Changing a nanobody against a DUF4258 domain-containing protein

Target, a DUF4258 domain-containing protein from Maricaulaceae (possibly one domain of it): MKLRLTAHAAERIGARGISTDQIKAALTDPDWTTPDPEDPVLVRYYKAMPVPDGRVLRVVARRESGEHAIVTAFFDRGARRGRSE

Starting nanobody: QVQLVESGGSLVQPGGSLRLSCAASGRTFSISTMGWFRQAPGKEREFVAAIIWSDGSTNYADSAKGRFTLSRDNTKNTVYLQMNSLKPDDTAVYYCAASEIIFDGPEEQLYDYWGQGTQVTVSS

Backbone model:
């Protein structure tokens, strides 16, 4: 499975200090997923990171044949399993 | 895991040319992007160029456009940086980098693998 970033997404993800390993972990072994409420072709992948504070990474991606097109990623302090946002 | 080995760094006179090579070994099927960065003494490391492995498309920093050409050899898992019209400002350690993500940008943290560097010195 290949991961693709636009220049815009790469810039924002880079500025947030998110690693490629974190993105891969969220996409390949998420703790939970939800459809994106604003755009039904997008999926939100959530993964709690193995850090002391347990921060949850949200990766928003469109699943394509053979790859994920990543729209954004960030740590979501408000994330809860079963919540729409 | 992937290992990257740069070669070709040398002392050259201003106006000269030099070709750097970066050979990848190990799990090379996982590489989607390869790039070059450089770091001059007392300066932050800066992006030079990147190539997307699957389609060969390239992206260059403004300082490299028109003078440097990045190319690849799929059969050897190697990329080449051809540097022409070299200037003293090009003096730096040049680093090869690779990413498992498809992108062509300067974001260093998105490059998973790094070489040890090769020294290029442009001096009279």
């Amino acid at each position: 499975m290949k991961l693709r970033l636009t220049a815009h997404a790469a810039e924002r993800i880079g500025a947030r200090g998110i690693s490629t390993d974190q993105i891969k972990a969220a996409l390949t072994d998420p703790d939970w997923t939800t459809p994106d409420p604003e755009d039904p072709v997008l999926v939100r992948y959530y993964k709690a990171m193995p850090v002391p504070d347990g921060r949850v990474l949200r990766v928003v991606a469109r699943r394509e044949s053979g790859e994920h097109a990543i729209v954004t990623a960030f740590f979501d302090r408000g994330a809860r399993r079963g919540r729409s946002e | 895991q992937v290992q990257l080995v740069e070669s070709g760094g040398s002392l050259v006179q201003p106006g000269g040319s030099l070709r750097l090579s970066c050979a990848a070994s190990g799990r090379t099927f996982s590489i989607s992007t390869m790039g070059w960065f450089r770091q001059a003494p007392g300066k932050e490391r800066e992006f030079v160029a990147a190539i997307i492995w699957s389609d060969g498309s390239t992206n260059y920093a403004d300082s490299a456009k028109g003078r440097f050409t990045l190319s690849r050899d799929n059969t050897k898992n190697t990329v080449y940086l051809q540097m022409n019209s070299l200037k003293p400002d090009d003096t730096a350690v040049y680093y090869c980098a690779a990413s498992e993500i498809i992108f062509d940008g300067p974001e260093e943290q998105l490059y998973d693998y790094w070489g040890q560097g090769t020294q290029v010195t442009v001096s009279s």

The site on the target includes a strand carrying K2, L3 and R4, followed by L5 in a loop. A helix presents A10, E11, I13 and G14, and a loop from G17 to S19 leads into another helix bearing T20, D21, I23 and K24. The nanobody meets this surface mainly through its CDR3 loop, with CDR1 lying near the target's K2. Residues are numbered sequentially along each chain, without an antibody numbering scheme.

Every structure here is a computer model, and every binding outcome is a prediction rather than a measurement. Each variant is made from the running best, initially the starting nanobody, and all changes are to the binder.

1. Where does the E107->Q variant stand relative to the running best in binding the target? It is predicted to be about level. In CDR3, E107 rests against the target's helix at A10 and E11 and forms a hydrogen bond to the E11 backbone. Glutamine has the same length without the charge, and it keeps only the A10 contact. Neither the charge nor that hydrogen bond seems essential, and the change is not carried forward.

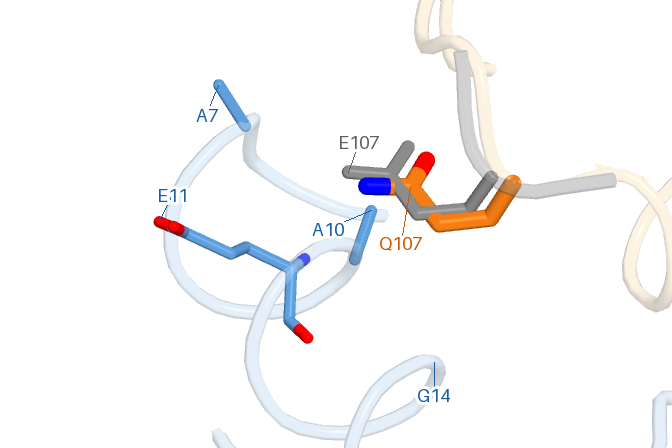
E107->Q near target residues A7, A10, E11 and G14, with the old side chain in gray, the new one in orange and the target's residues in blue. Throughout, dashed lines are the polar contacts of just the one model drawn; a bond that most other predictions lack is treated as absent in the text.

2. Assume Q109->N is introduced. Is binding predicted to drop? No, it is predicted to stay about level. Q109, in CDR3, hydrogen-bonds to the backbone of the target's I13 and I18 and lies against G14 and G17, where the helix gives way to a loop. The shorter asparagine retains the I18 bond and the G14 contact but loses the other two, while the binder's E107 gains a contact with G14. Either amide appears able to serve this stretch of exposed backbone. The running best keeps Q109.

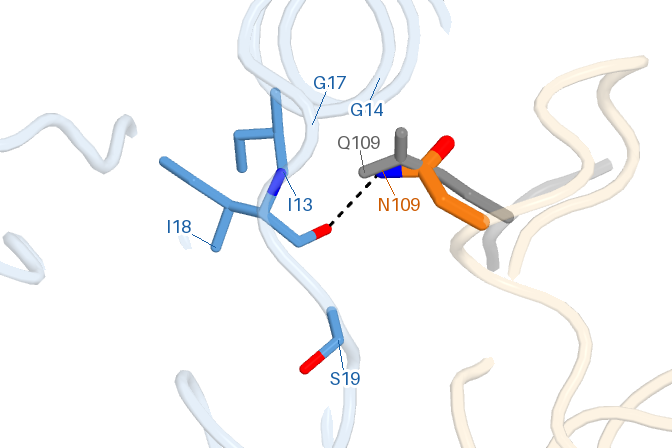
Q109->N beside target residues I13, G14, G17, I18 and S19.

3. Does E100->F/Q109->Y hurt binding? Yes, it is predicted to hurt it badly. No reliable bound arrangement emerges, so there are no new contacts to inspect. Phenylalanine cannot make the salt bridge that CDR3's E100 forms with the target's K24, and tyrosine puts a large ring where an amide fits against the target's backbone. Either could be responsible, and both are left behind.

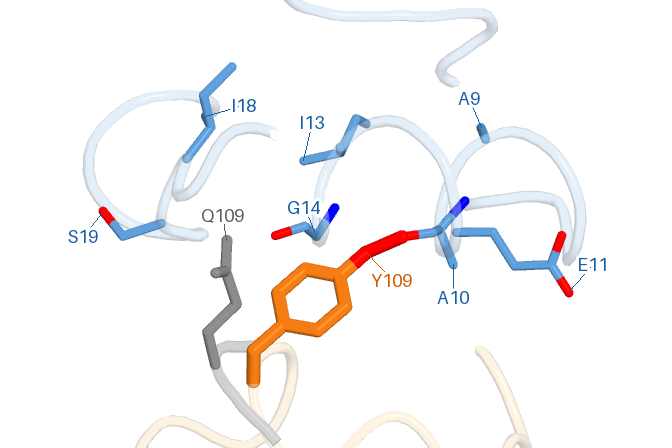
The Q109->Y change, with target residues including A10, I13, G14 and I18.

4. Can you tell me whether F29->S damages the interface? No, predicted binding holds at about the same level. F29 in CDR1 only grazes the target's K2, and serine does likewise. Over in CDR3, Q109 gains a hydrogen bond to the backbone of the target's G14 while losing its I18 bond and G17 contact. The aromatic ring seems to contribute little to the interface, but removing it brings no advantage, so F29 stays.

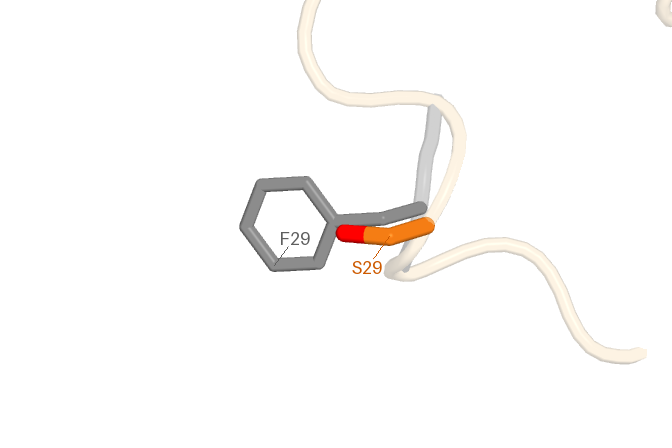
F29->S, with no target residue close enough to be drawn.

5. How does the E107->S variant compare with the running best? It is predicted to fall far behind. The original glutamate reaches the target's A10 and E11, whereas the serine variant cannot be placed on the target with confidence. Since glutamine is tolerated here, lost length is a likelier explanation than lost charge: serine is probably too short to lie along the helix. E107 is retained.

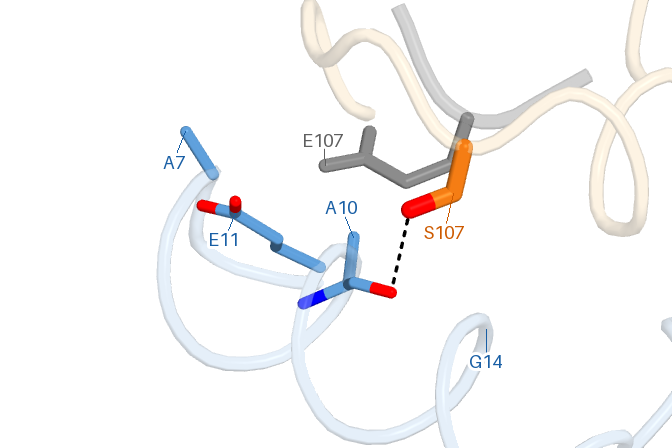
E107->S opposite target residues A7, A10, E11 and G14.

6. Suppose S32->N/I102->L is introduced. Is binding expected to drop? Yes, and steeply, with no dependable model of the complex. S32 in CDR1 normally hydrogen-bonds to the target's K2. I102 in CDR3 pairs its backbone with that of the target's L3 and L5 and nestles against L3 and R4. Isoleucine branches close to the backbone and favors an extended strand shape, so leucine might support this pairing less well. The effect of N32 cannot be separated out, however, and neither change is kept.

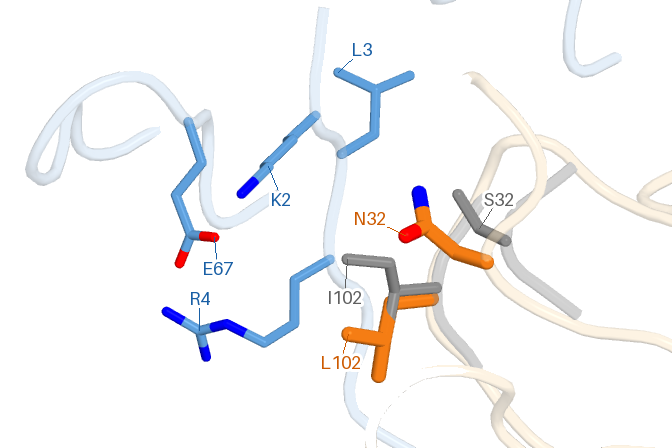
I102->L and S32->N, with target residues K2, L3, R4 and E67.

7. Does D112->Q hurt the nanobody's binding? No, it is predicted to help. D112 in CDR3 touches and hydrogen-bonds to the target's T20, but its negative charge sits close to that of the target's D21. Glutamine gives up the T20 hydrogen bond, stays in contact with T20 and forms a hydrogen bond to D21. The binder's L110 also gains a backbone hydrogen bond to T20. The benefit plausibly comes from replacing a repulsion with a favorable polar contact. This variant becomes the running best, and Q112 is carried forward.

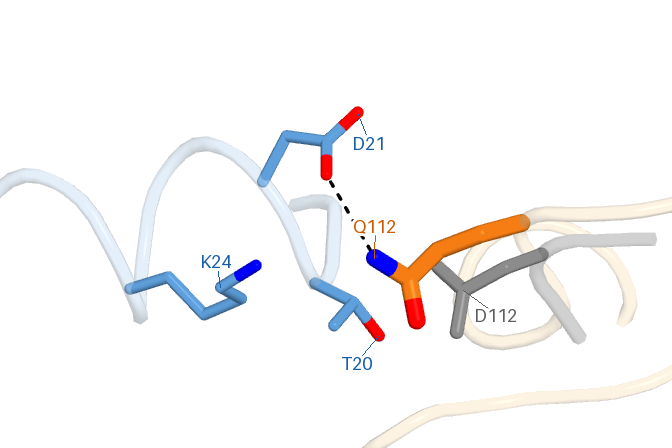
D112->Q next to target residues T20, D21 and K24.

8. Would you say F103->Y damages the interface? Yes, predicted binding suffers severely. F103 in CDR3 makes only glancing contact with the target's L5 and A10, yet adding one hydroxyl leaves the model without a trustworthy binding position. The contacts do not explain so large an effect. The hydroxyl may lack room or a polar partner beside these nonpolar residues. F103 remains.

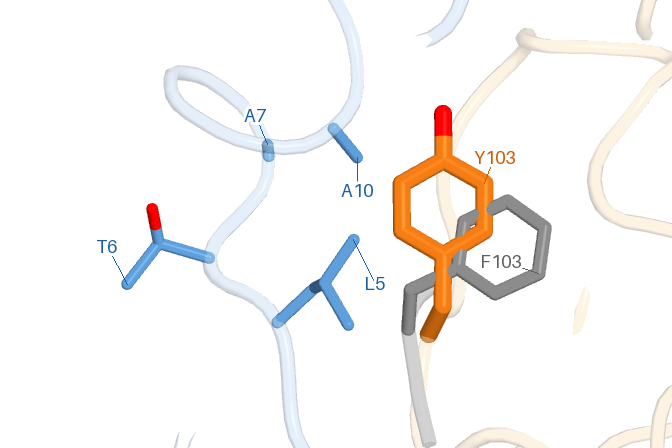
F103->Y near target residues L5, T6, A7 and A10.

9. Where does S99->K/Q112->L rank against the running best? Far behind it, by prediction, and how this variant would sit on the target is unresolved. S99 in CDR3 just brushes the target's T20, and a long, charged lysine could crowd that spot. Leucine at 112 cannot make glutamine's hydrogen bond to the target's D21. Both are plausible costs, but their shares are unknown, and the pair is discarded.

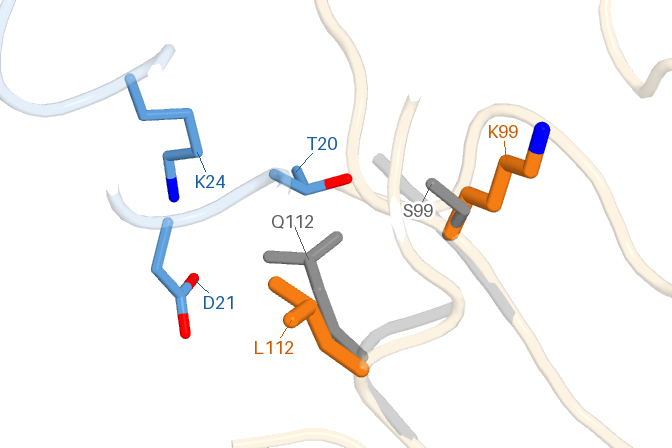
Q112->L and S99->K laid onto the earlier design's pose, with target residues T20, D21 and K24.

10. Assume E107->Q is introduced now that Q112 is present. Is binding predicted to drop? No, it is predicted to remain about level. Glutamine again gives up the contact and backbone hydrogen bond with the target's E11, this time leaning against both A10 and G14. That supports the idea that reach along the helix matters more than charge. The running best keeps E107.

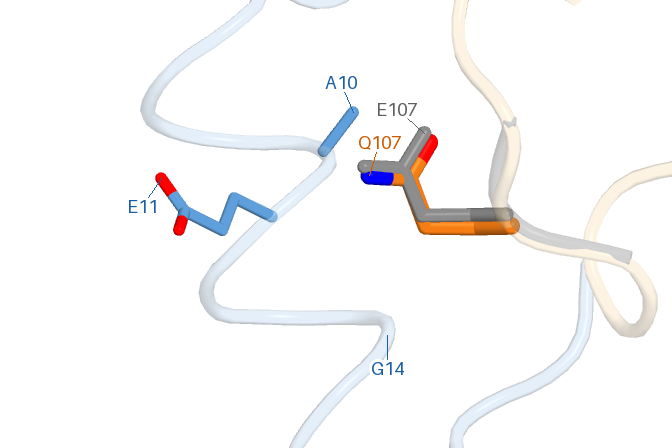
E107->Q alongside target residues A10, E11 and G14.

11. Does S32->Q hurt binding? No, predicted binding is essentially unchanged. Serine's hydrogen bond to the target's K2 gives way to a faint contact from glutamine, while the binder's F103 settles more closely against the target's A10. The serine's bond appears dispensable, or its loss is offset by that closer fit. The change is not adopted.

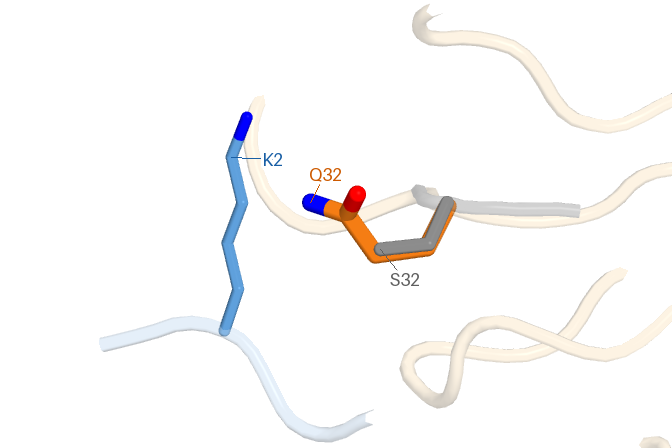
S32->Q with the target's K2.

12. Can you tell me whether S30->L/E107->D damages the interface? Yes, binding is predicted to suffer greatly. Position 30 in CDR1 skims the target's K2 as either serine or leucine. Aspartate at 107 keeps the negative charge but is one carbon shorter, and it touches only the target's G14, losing A10, E11 and the backbone hydrogen bond. Together with the serine result at 107, this casts suspicion on the shortening, although L30 may also contribute. Neither change goes forward.

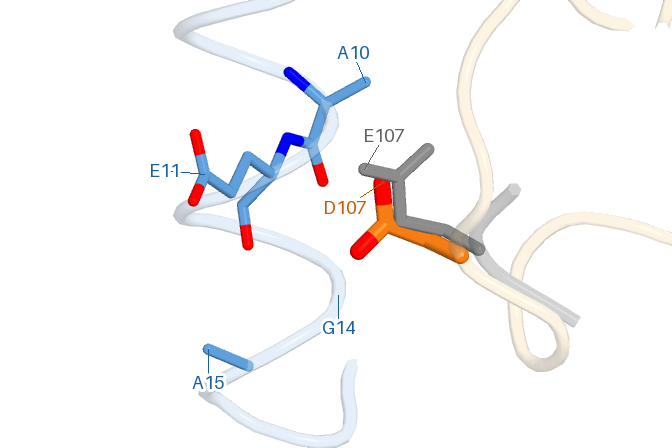
The E107->D change, with target residues A10, E11, G14 and A15.

13. Where does the S30->T variant stand relative to the running best? It is predicted to be roughly level. Threonine adds a methyl group but, like serine, has only marginal contact with the target's K2. The extra bulk apparently finds nothing useful at this edge of the interface, and S30 stays.

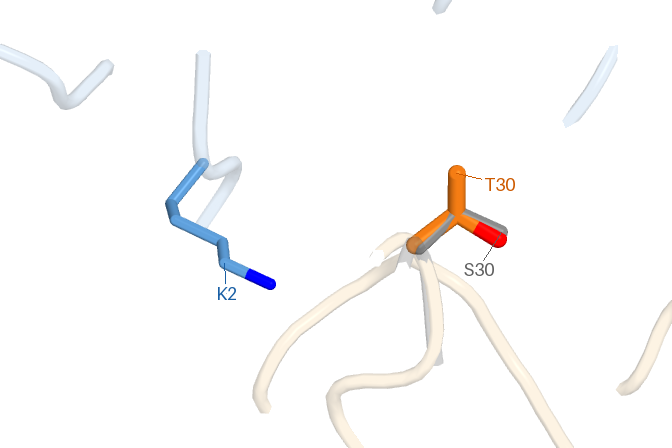
S30->T with the target's K2.

14. Suppose S30->G is introduced. Is binding expected to drop? No, it is expected to stay about the same. The slight contact with the target's K2 persists even without a side chain, suggesting that serine's hydroxyl does little for the interface. The running best is unchanged.

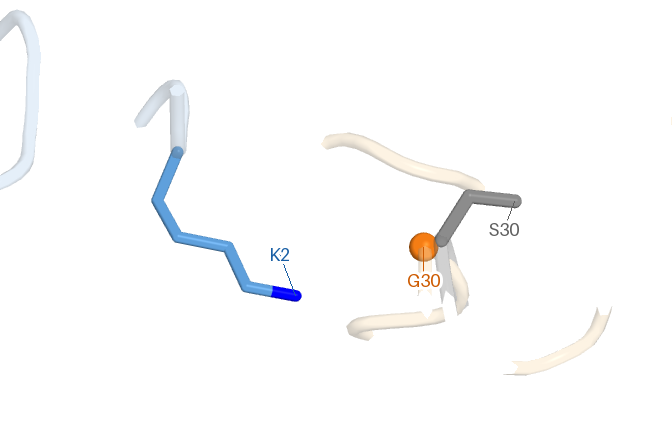
S30->G with the target's K2.

15. Does I102->F/E107->D hurt binding? Yes, the predicted loss is large, and no convincing complex emerges. In the running best, I102 lies against the target's K2, L3 and R4 while its backbone pairs with L3 and L5. A phenyl ring could disturb that fit, and aspartate again shortens the side chain that reaches the target's A10 and E11. Because E107->D also appears in another poor variant, this result cannot establish that F102 is harmful by itself. Both changes are dropped.

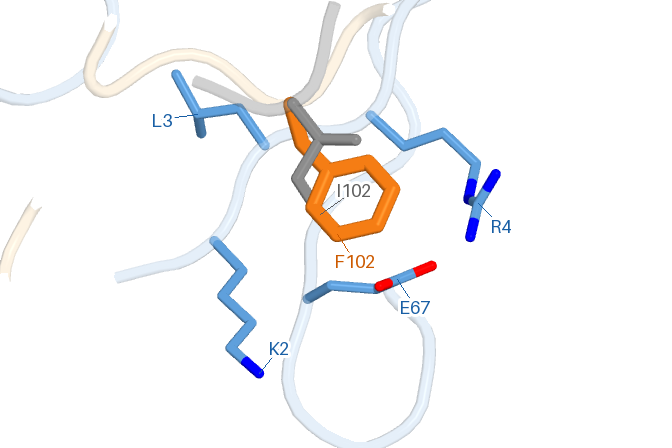
The I102->F change, with target residues K2, L3, R4 and E67.

16. Would you say S32->D/Q109->N damages the interface? No, it is predicted to benefit binding. Aspartate at 32 presses against the target's K2 and replaces serine's hydrogen bond with a salt bridge. In the running best, Q109 touches and hydrogen-bonds to the target's G14. Asparagine keeps these interactions and adds a hydrogen bond to the I18 backbone and a contact with G17. Q109->N alone is level in the starting design, which makes the new charge pair a tempting explanation, but D32 is never tested alone. Both changes are carried forward.

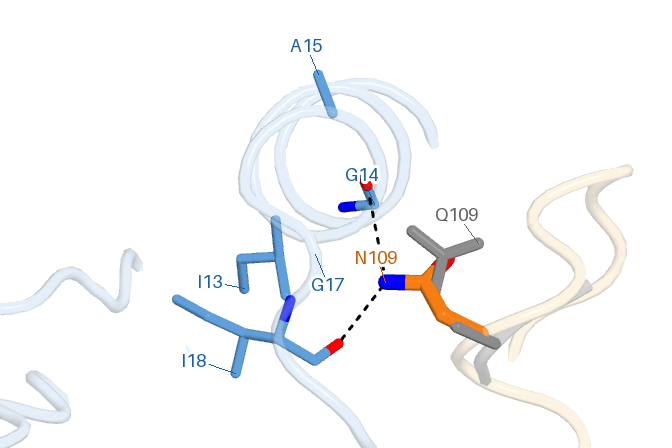
The Q109->N change, with target residues I13, G14, A15, G17 and I18.

The best design overall carries S32->D/Q109->N/D112->Q. It is predicted to bind far better than the starting nanobody, with moderate confidence in the modeled interface.

Its sequence: QVQLVESGGSLVQPGGSLRLSCAASGRTFSIDTMGWFRQAPGKEREFVAAIIWSDGSTNYADSAKGRFTLSRDNTKNTVYLQMNSLKPDDTAVYYCAASEIIFDGPEENLYQYWGQGTQVTVSS

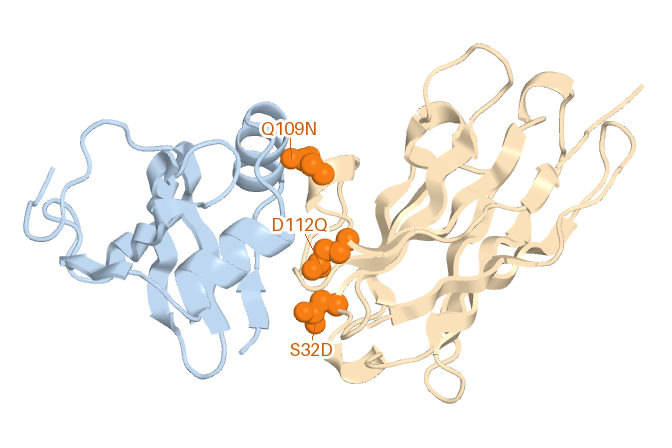
The whole final complex, with the target in pale blue, the binder in pale orange and the side chains that differ from the start as orange spheres.

The predictions favor a binder whose CDR3 pairs with the target's strand and covers the neighboring helices. In the model, the binder's I102 supplies backbone hydrogen bonds to the target's L3 and L5, I101 fills a largely nonpolar patch of L3, L5, T20 and I23, and L110 lies against A10. I101 and L110 are never varied, and I102 is changed only in pairs, so their exact requirements remain open. Position 107 favors a long side chain, glutamate or glutamine, against the helix at A10. Position 109 suits an amide that can bond to the target's backbone around G14 and I18.

Around this core, the predictions favor matching the target's charges: a neutral hydrogen-bonding glutamine at 112 beside D21, and acidic side chains at 32 and 100 facing K2 and K24, though neither salt bridge is tested in isolation. The changes tried at CDR1 positions 29 and 30 offer no predicted gain. The clearest things to avoid are an acid at 112, a short side chain at 107 and tyrosine at 103. Aromatics at 100 or 109, replacements for I102, lysine at 99 and leucine at 112 also deserve caution, though each fares poorly only in combination with another change.